Side-chain swaps in an antibody Fv against a TIGR02301 family protein

The surface that the binder covered on its target, a TIGR02301 family protein, was mostly helical, with a few loop residues and a mixture of charged, polar and hydrophobic side chains. The binder was an antibody Fv, and in each trial a script made one or more swaps in the running best. Nothing was measured experimentally: all structures and binding effects were computational predictions. Residues are numbered sequentially along each chain, not by an antibody scheme.

Target sequence: MYKARFHGLLLSALLMAGASAAQGTLPLRGPDYFRDASELASTLGSAHAIRVRCNGREDQYWRQYMADMLSYEAPNRGALRTSLVDQFNDAYQDVSRQYLSCDNNAVEAEARYARQGQEISERMAMHYFPKRPD

Starting design: VH: EVQLVESGAEVKKPGSSVKVSCKASGDTFSIDAISWVRQAPGQGLEWMGGIDRLFGVENYAQKFQGRVTITADESTSTAYMELSSLRSEDTAVYYCARMDPYATIGNGHIDSEDVWGQGTTVTVSS VL: QSALTQPASVSGSLGQSVTISCTGSSSNIGGRGYVSWYQQHPGKAPNLMIYDSNRPPGVSNRFSGSKSGNTASLTISGLQAEDEADYYCSSYVKSVAYVFGGGTKLTVL

Predicted structure:
Amino acid sequence: MYKARFHGLLLSALLMAGASAAQGTLPLRGPDYFRDASELASTLGSAHAIRVRCNGREDQYWRQYMADMLSYEAPNRGALRTSLVDQFNDAYQDVSRQYLSCDNNAVEAEARYARQGQEISERMAMHYFPKRPD
Amino acid sequence: EVQLVESGAEVKKPGSSVKVSCKASGDTFSIDAISWVRQAPGQGLEWMGGIDRLFGVENYAQKFQGRVTITADESTSTAYMELSSLRSEDTAVYYCARMDPYATIGNGHIDSEDVWGQGTTVTVSS
Amino acid sequence: QSALTQPASVSGSLGQSVTISCTGSSSNIGGRGYVSWYQQHPGKAPNLMIYDSNRPPGVSNRFSGSKSGNTASLTISGLQAEDEADYYCSSYVKSVAYVFGGGTKLTVL
């Protein structure tokens, strides 16, 4: 039951943000964008740590989400891609050490990370990419 | 029940190259993330490099940069390590090991599901 | 030499406890680097005993790992003859990726 509730919401938000980056003009990339992209990477790593703790390492939902995000936001090798990967890995390690079992606190924490990730993704899609003229 | 099976022992001359294979078997094992570690006779373990194909990451130890190439062929579930410009000090046992691609991204970490090949002896002598 | 320093050898009697140290720096063990411990018997591939203070399935609870500052420790309690082996620590090192310590030979007396 827990597993099914989180698969749909965040994926839809990421695909919308990623599709806009792949299709549109150059994204507006100021300090706010890099902060949001960094927060998203960290949030995905945090969620992944709990998902692995609760469902086992074969549950790759958040790690696949990170791969998709990188393909749209930082597809090429470079400083941005390296920074986002490092932040995913750092957050994964921190949260893995904080949540040693799949208890109610861990379940609630993943729900918060999922909601946070959705909010960040929606902000990135709406704020940093120009809307298309109708 | 994942297994990694490496190619057989090799004897090489200085200046040549060696390519060791590492075939995964047992279940739906992915060879997307593999590390290579060597051990010279009477010496310690030495990490050579690894790949994480999902994220397009390749890391090589500085000592081997420019001489080692690590690749994988998903259609045959086989990873390869090629070491060029061989010298006598490259005489060693070469191990492949599964990195844990399920936990983090491309850091060469061998984690909770520790799967190693049996080792391939490479002897470099004139 | 390796960035991770281990004693060349340690010894202990059957039933005793021993501790093997692994000293690095703030850029690896003292930072965010994972610390793993491997056991290797002669002629065999290494076997993972500890990863970031956790034991893989099937590894005896006689093996435990910890770290403090720049030093990681492997403690083996209730020594048995089969524990006689070489032991390696390892850590992720940003920019270098991964490194092993020089190894420690454990002799069981």

Trial 1 made the heavy-chain swap F55Y in CDR-H2, where the phenylalanine lay against target R63, M66, A67 and L70 and had a backbone hydrogen bond to R81. Introducing F55Y was predicted to lower binding sharply. The variant could not be placed reliably on the target. Tyrosine adds only a hydroxyl, so a plausible reason was the cost of burying a polar group in a largely hydrophobic patch.

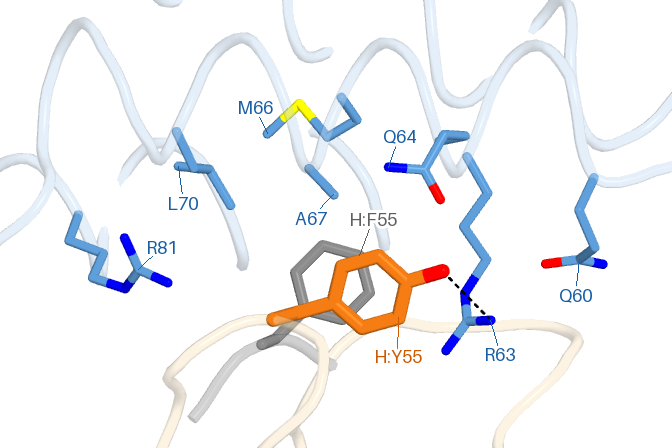
Heavy-chain F55Y, with the old side chain in gray, the new one in orange, and target residues including R63, M66, A67 and L70 in blue. These views use one predicted model apiece and draw its polar contacts as dashes; the discussion ignores those that don't recur across predictions.

Trial 2 paired heavy-chain F55L, at the same patch, with heavy-chain D100F in CDR-H3, where the aspartate formed a salt bridge with target R57. In this variant, the binder's predicted hold was about unchanged, and the swaps were not kept. L55 touched target M66, A67, L70 and V85, while F100 found no steady partner and the pose shifted. Leucine seemed a workable hydrophobic substitute, although the two swaps could have offset each other.

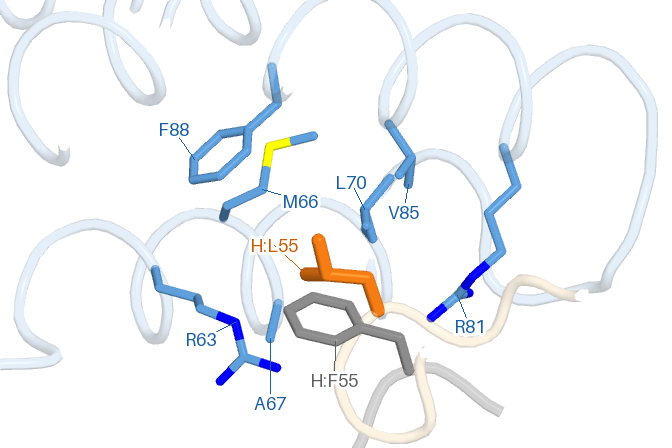
Heavy-chain F55L with target R63, M66, A67, L70, R81, V85 and F88.

Trial 3 made light-chain D52A in CDR-L2, at an aspartate that formed a salt bridge with target R97. Set against the running best, the variant was found to be inferior in computed binding. Its pose was uncertain, but alanine cannot pair with arginine, which probably accounted for the loss.

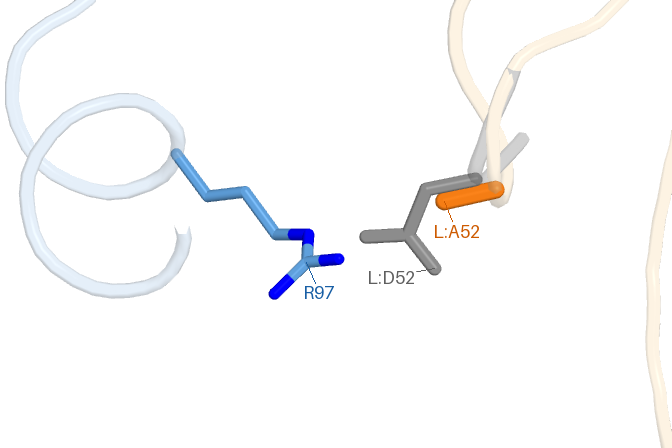
Light-chain D52A near target R97, with the old binder laid onto the new pose.

Trial 4 replaced the same partner of target R97 with serine, as light-chain D52S. The predicted affinity came out behind that of the running best, again without a dependable pose. A small polar group had served no better than a methyl, suggesting that the aspartate's charge mattered.

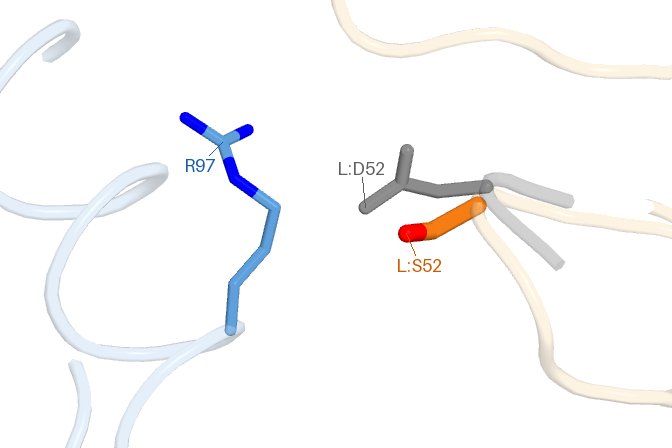
Light-chain D52S near target R97.

Trial 5 combined heavy-chain L54P and I105L with light-chain Y34F. L54 in CDR-H2 had rested on target A67, and Y34 in CDR-L1 on target Q93. I105 in CDR-H3 had touched target M66, V85 and F88, with a backbone hydrogen bond to N89. With these swaps, the prediction was that the binder might well bind far less avidly. No trustworthy pose emerged. Proline could have distorted CDR-H2, but its effect could not be separated from the others.

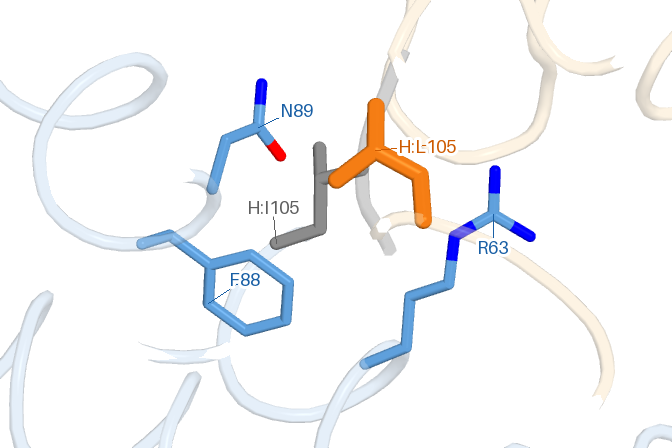
Heavy-chain I105L with target R63, F88 and N89, the old binder superposed on the new pose.

Trial 6 made heavy-chain L54M, V57K and P101T. L54 touched target A67, V57 in the same loop had no steady contact, and P101 in CDR-H3 made a backbone hydrogen bond to target R63. Introducing the three was predicted to lower binding. The new contacts could not be read with confidence. A lysine near an arginine-rich surface and a loop freed of its proline were both possible causes.

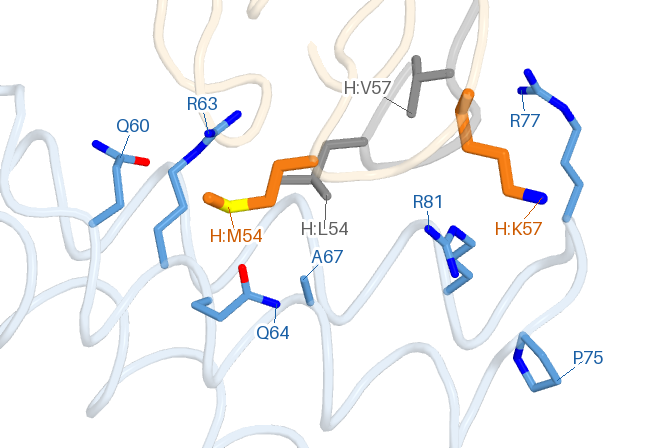
Heavy-chain L54M and V57K with target residues including R63, A67, R77 and R81.

Trial 7 tried heavy-chain L54D, at the contact with target A67, together with heavy-chain R98W in CDR-H3, where the arginine sat close to the like charge of target R57. In this variant, the binder's modelled hold was weaker. The pose was unresolved. Any relief of repulsion may have been outweighed by a charge on a hydrophobic contact, or by the bulk of tryptophan.

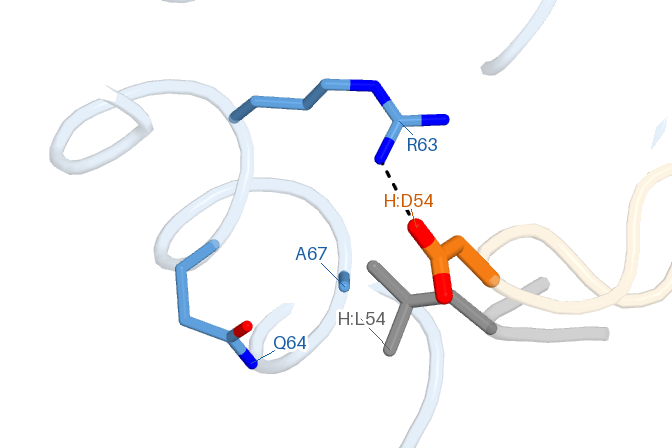
Heavy-chain L54D with target R63, Q64 and A67.

Trial 8 made heavy-chain G56L in CDR-H2 and H109F in CDR-H3. The glycine had only grazed target R77, and the histidine had no steady partner. Compared with the running best, the variant was found to be superior in predicted binding, and both swaps were carried forward. The new residues made only light contact, L56 with target R77 and R81, and F109 with target Y92. The pose shifted, however, so that heavy-chain F55 reached target V85 and F88 and heavy-chain L54 reached target Q64, while heavy-chain Y102 gave up contacts with target H48, R57 and Q60. The benefit may have been indirect, through better seating of CDR-H2.

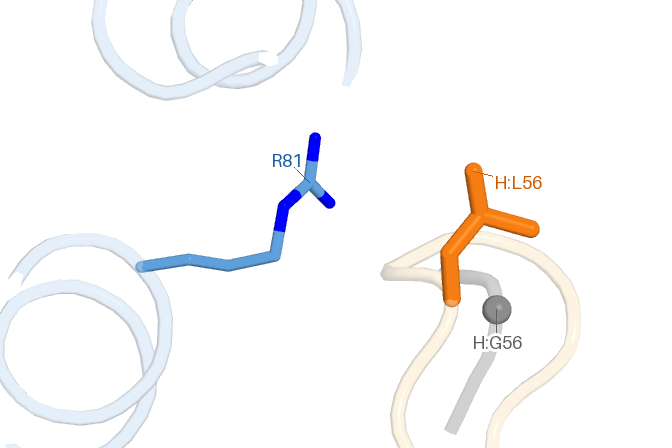
Heavy-chain G56L beside target R81.

Trial 9 made heavy-chain D52W in CDR-H2, replacing an aspartate that formed a salt bridge with target R63. The variant's computed affinity came out behind that of the running best. In a shifted pose, the tryptophan lay against target R63, V85 and N89, and heavy-chain L54 lost touch with target Q64. The added packing apparently did not repay the lost charge pair and the rearrangement around a large ring.

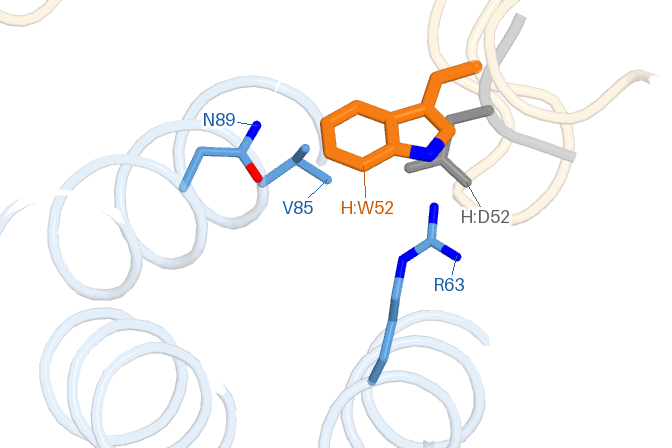
Heavy-chain D52W with target R63, V85 and N89.

Trial 10 combined heavy-chain L54I with light-chain D52E. The leucine by then lay across target R63, Q64 and A67, and the aspartate still paired with target R97. With both swaps, the binder was expected to bind far less avidly. The glutamate preserved the salt bridge, whereas I54 kept only target R63. That pointed toward isoleucine, whose branch near the backbone gives it a different shape from leucine, though neither swap was tested alone.

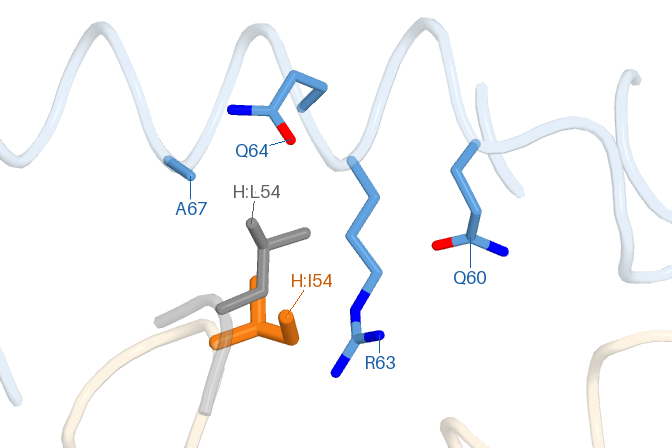
Heavy-chain L54I with target Q60, R63, Q64 and A67.

Trial 11 replaced three heavy-chain isoleucines, through I31K in CDR-H1 and I105P and I110P in CDR-H3. I31 had no steady contact, I105 by then only brushed target R63 and N89, and I110 rested on target V52 and R53. Introducing these swaps was predicted to raise binding, and the variant became the running best. K31 lightly touched target R63, P105 met target N89, and P110 had no lasting contact. Heavy-chain F109 settled against target R53 and S96, and heavy-chain V57 against target V85. The prolines may have held CDR-H3 in a useful shape, but the gain belonged to the set as a whole.

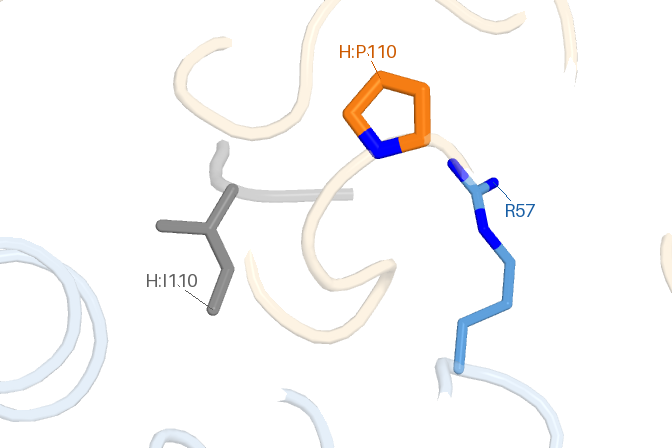
Heavy-chain I110P and target R57, with the old binder laid onto the new pose.

Trial 12 made heavy-chain D32G and L54F with light-chain Y34W. D32 in CDR-H1 had grazed target R57, and L54 had touched target R63 and A67. Y34 had lain against target Q93 and R97, hydrogen bonding to the backbone of Q93. In this variant, the predicted hold was essentially unchanged, so the running best stayed. F54 covered target R63, Q64 and A67, W34 retained target Q93, and G32 brushed target R63. As the pose moved, heavy-chain D52 lost its salt bridge to target R63 and light-chain R32 gained one to target D90. Gains and losses may have cancelled.

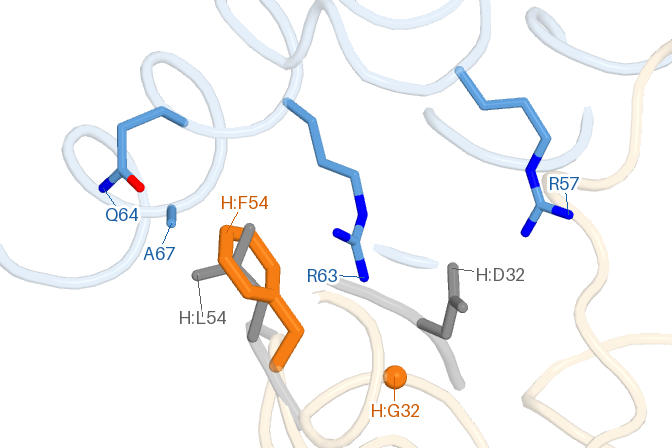
Heavy-chain L54F and D32G with target R57, R63, Q64 and A67.

Trial 13 paired heavy-chain L54I, at the contact with target R63 and A67, with heavy-chain G106A in CDR-H3, where the glycine made a backbone hydrogen bond to target H48. Set against the running best, its modelled binding was found to be far inferior. I54 again touched only target R63, A106 had no steady partner, and the shifted CDR-H3 lost contacts at P105, G108 and F109. A second large drop with I54 strengthened the suspicion against isoleucine, although the alanine could also have contributed.

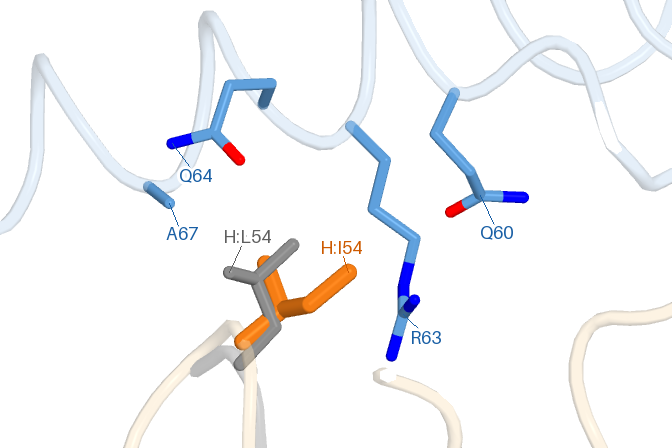
Heavy-chain L54I beside target Q60, R63, Q64 and A67.

Trial 14 made heavy-chain F55I. The ring now lay among target R63, M66, A67, L70, V85 and F88, with the backbone hydrogen bond to R81 still present. The predicted affinity came out far behind that of the running best, and no reliable pose was found. Since leucine had been tolerated in an earlier design, the likelier problem was isoleucine's shape, more than the loss of aromaticity.

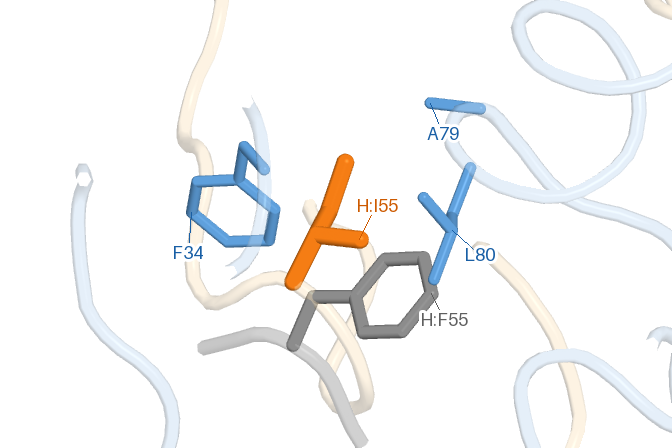
Heavy-chain F55I with target F34, A79 and L80, the old binder superposed on the new pose.

Trial 15 made heavy-chain G106K, at the glycine with the backbone hydrogen bond to target H48. With G106K, the prediction was that the binder might well bind more avidly, and the swap was kept. The lysine lay along target N55 and G56. In the shifted pose, heavy-chain D100 gained a salt bridge to target R57, and heavy-chain Y102 pressed against target R63 and hydrogen bonded to it. The CDR-H3 contacts noted at P105, G108 and F109 were lost here too, but lysine's reach, which alanine lacked, perhaps supported a new arrangement that more than replaced them.

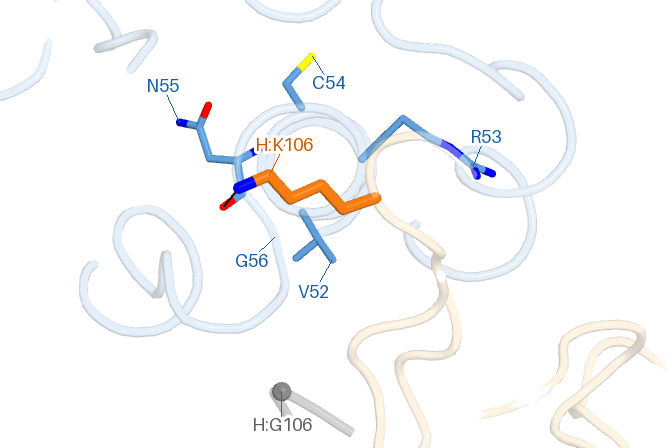
Heavy-chain G106K with target V52, R53, C54, N55 and G56, the old binder laid onto the new pose.

Trial 16 made heavy-chain V57Y and Y102M. The valine had touched target R81 and V85. The tyrosine, in CDR-H3, had sat among target R63, F88, N89 and Y92, with hydrogen bonds to R63 and N89. Introducing the pair was predicted to lower binding. Y57 met target T82 and V85, M102 lay against target V52, R57 and Y92, and heavy-chain D100 lost its salt bridge. Methionine probably could not reproduce the tyrosine's mix of packing and hydrogen bonding, though V57Y may have shared the cost.

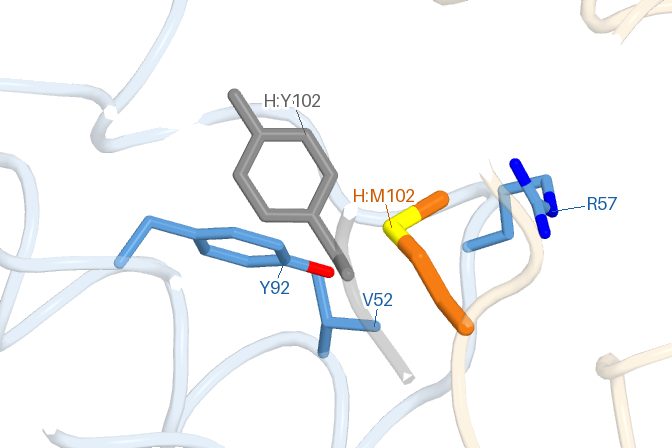
Heavy-chain Y102M with target V52, R57 and Y92, the old binder superposed on the new pose.

Trial 17 made heavy-chain E58G and R98Q. The glutamate, in CDR-H2, had formed a salt bridge with target R77, and the arginine had lain against target R57 despite their like charges. In this variant, the binder's computed hold was much weaker. G58 had no steady contact, Q98 scarcely reached target R57, and a shift in pose drew heavy-chain Y102 off target R63 and F88. The missing salt bridge, a more flexible CDR-H2 and the lost arginine packing were all plausible contributors.

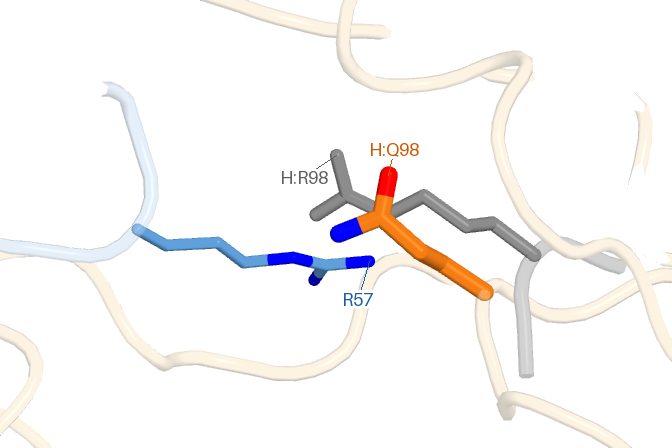
Heavy-chain R98Q beside target R57.

The best design overall was the one from trial 15. It carried heavy-chain I31K, G56L, I105P, G106K, H109F and I110P with an unchanged light chain, had a confidently modelled interface, and was predicted to bind far better than the start.

Final design: VH: EVQLVESGAEVKKPGSSVKVSCKASGDTFSKDAISWVRQAPGQGLEWMGGIDRLFLVENYAQKFQGRVTITADESTSTAYMELSSLRSEDTAVYYCARMDPYATPKNGFPDSEDVWGQGTTVTVSS VL: QSALTQPASVSGSLGQSVTISCTGSSSNIGGRGYVSWYQQHPGKAPNLMIYDSNRPPGVSNRFSGSKSGNTASLTISGLQAEDEADYYCSSYVKSVAYVFGGGTKLTVL

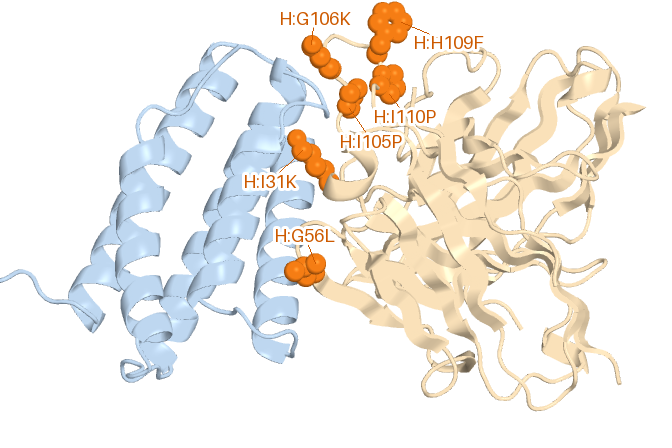
The whole final complex, with the target in pale blue, the binder in pale orange, and side chains that differ from the start as orange spheres.

Taken together, the predictions favored well-shaped hydrophobic side chains in CDR-H2. Heavy-chain F55 covered the target patch of M66, A67, L70, V85 and F88, with heavy-chain L54 beside it on target R63, Q64 and A67. Leucine at heavy-chain 55 and phenylalanine at heavy-chain 54 were tolerated in combinations. In CDR-H3, the favored design had a tyrosine at 102 to pack and hydrogen bond at target R63 and N89, and a long lysine at 106. Its prolines at 105 and 110, like heavy-chain K31, L56 and F109, were supported only as parts of groups.

Around this core, the predictions favored acidic partners for the target's arginines: heavy-chain D52 for R63, light-chain D52 for R97 and, less certainly, heavy-chain E58 for R77 and heavy-chain D100 for R57. The clearest things to avoid were tyrosine or isoleucine at heavy-chain 55, tryptophan at heavy-chain 52, and small neutral residues at light-chain 52. Isoleucine at heavy-chain 54 probably belonged with them.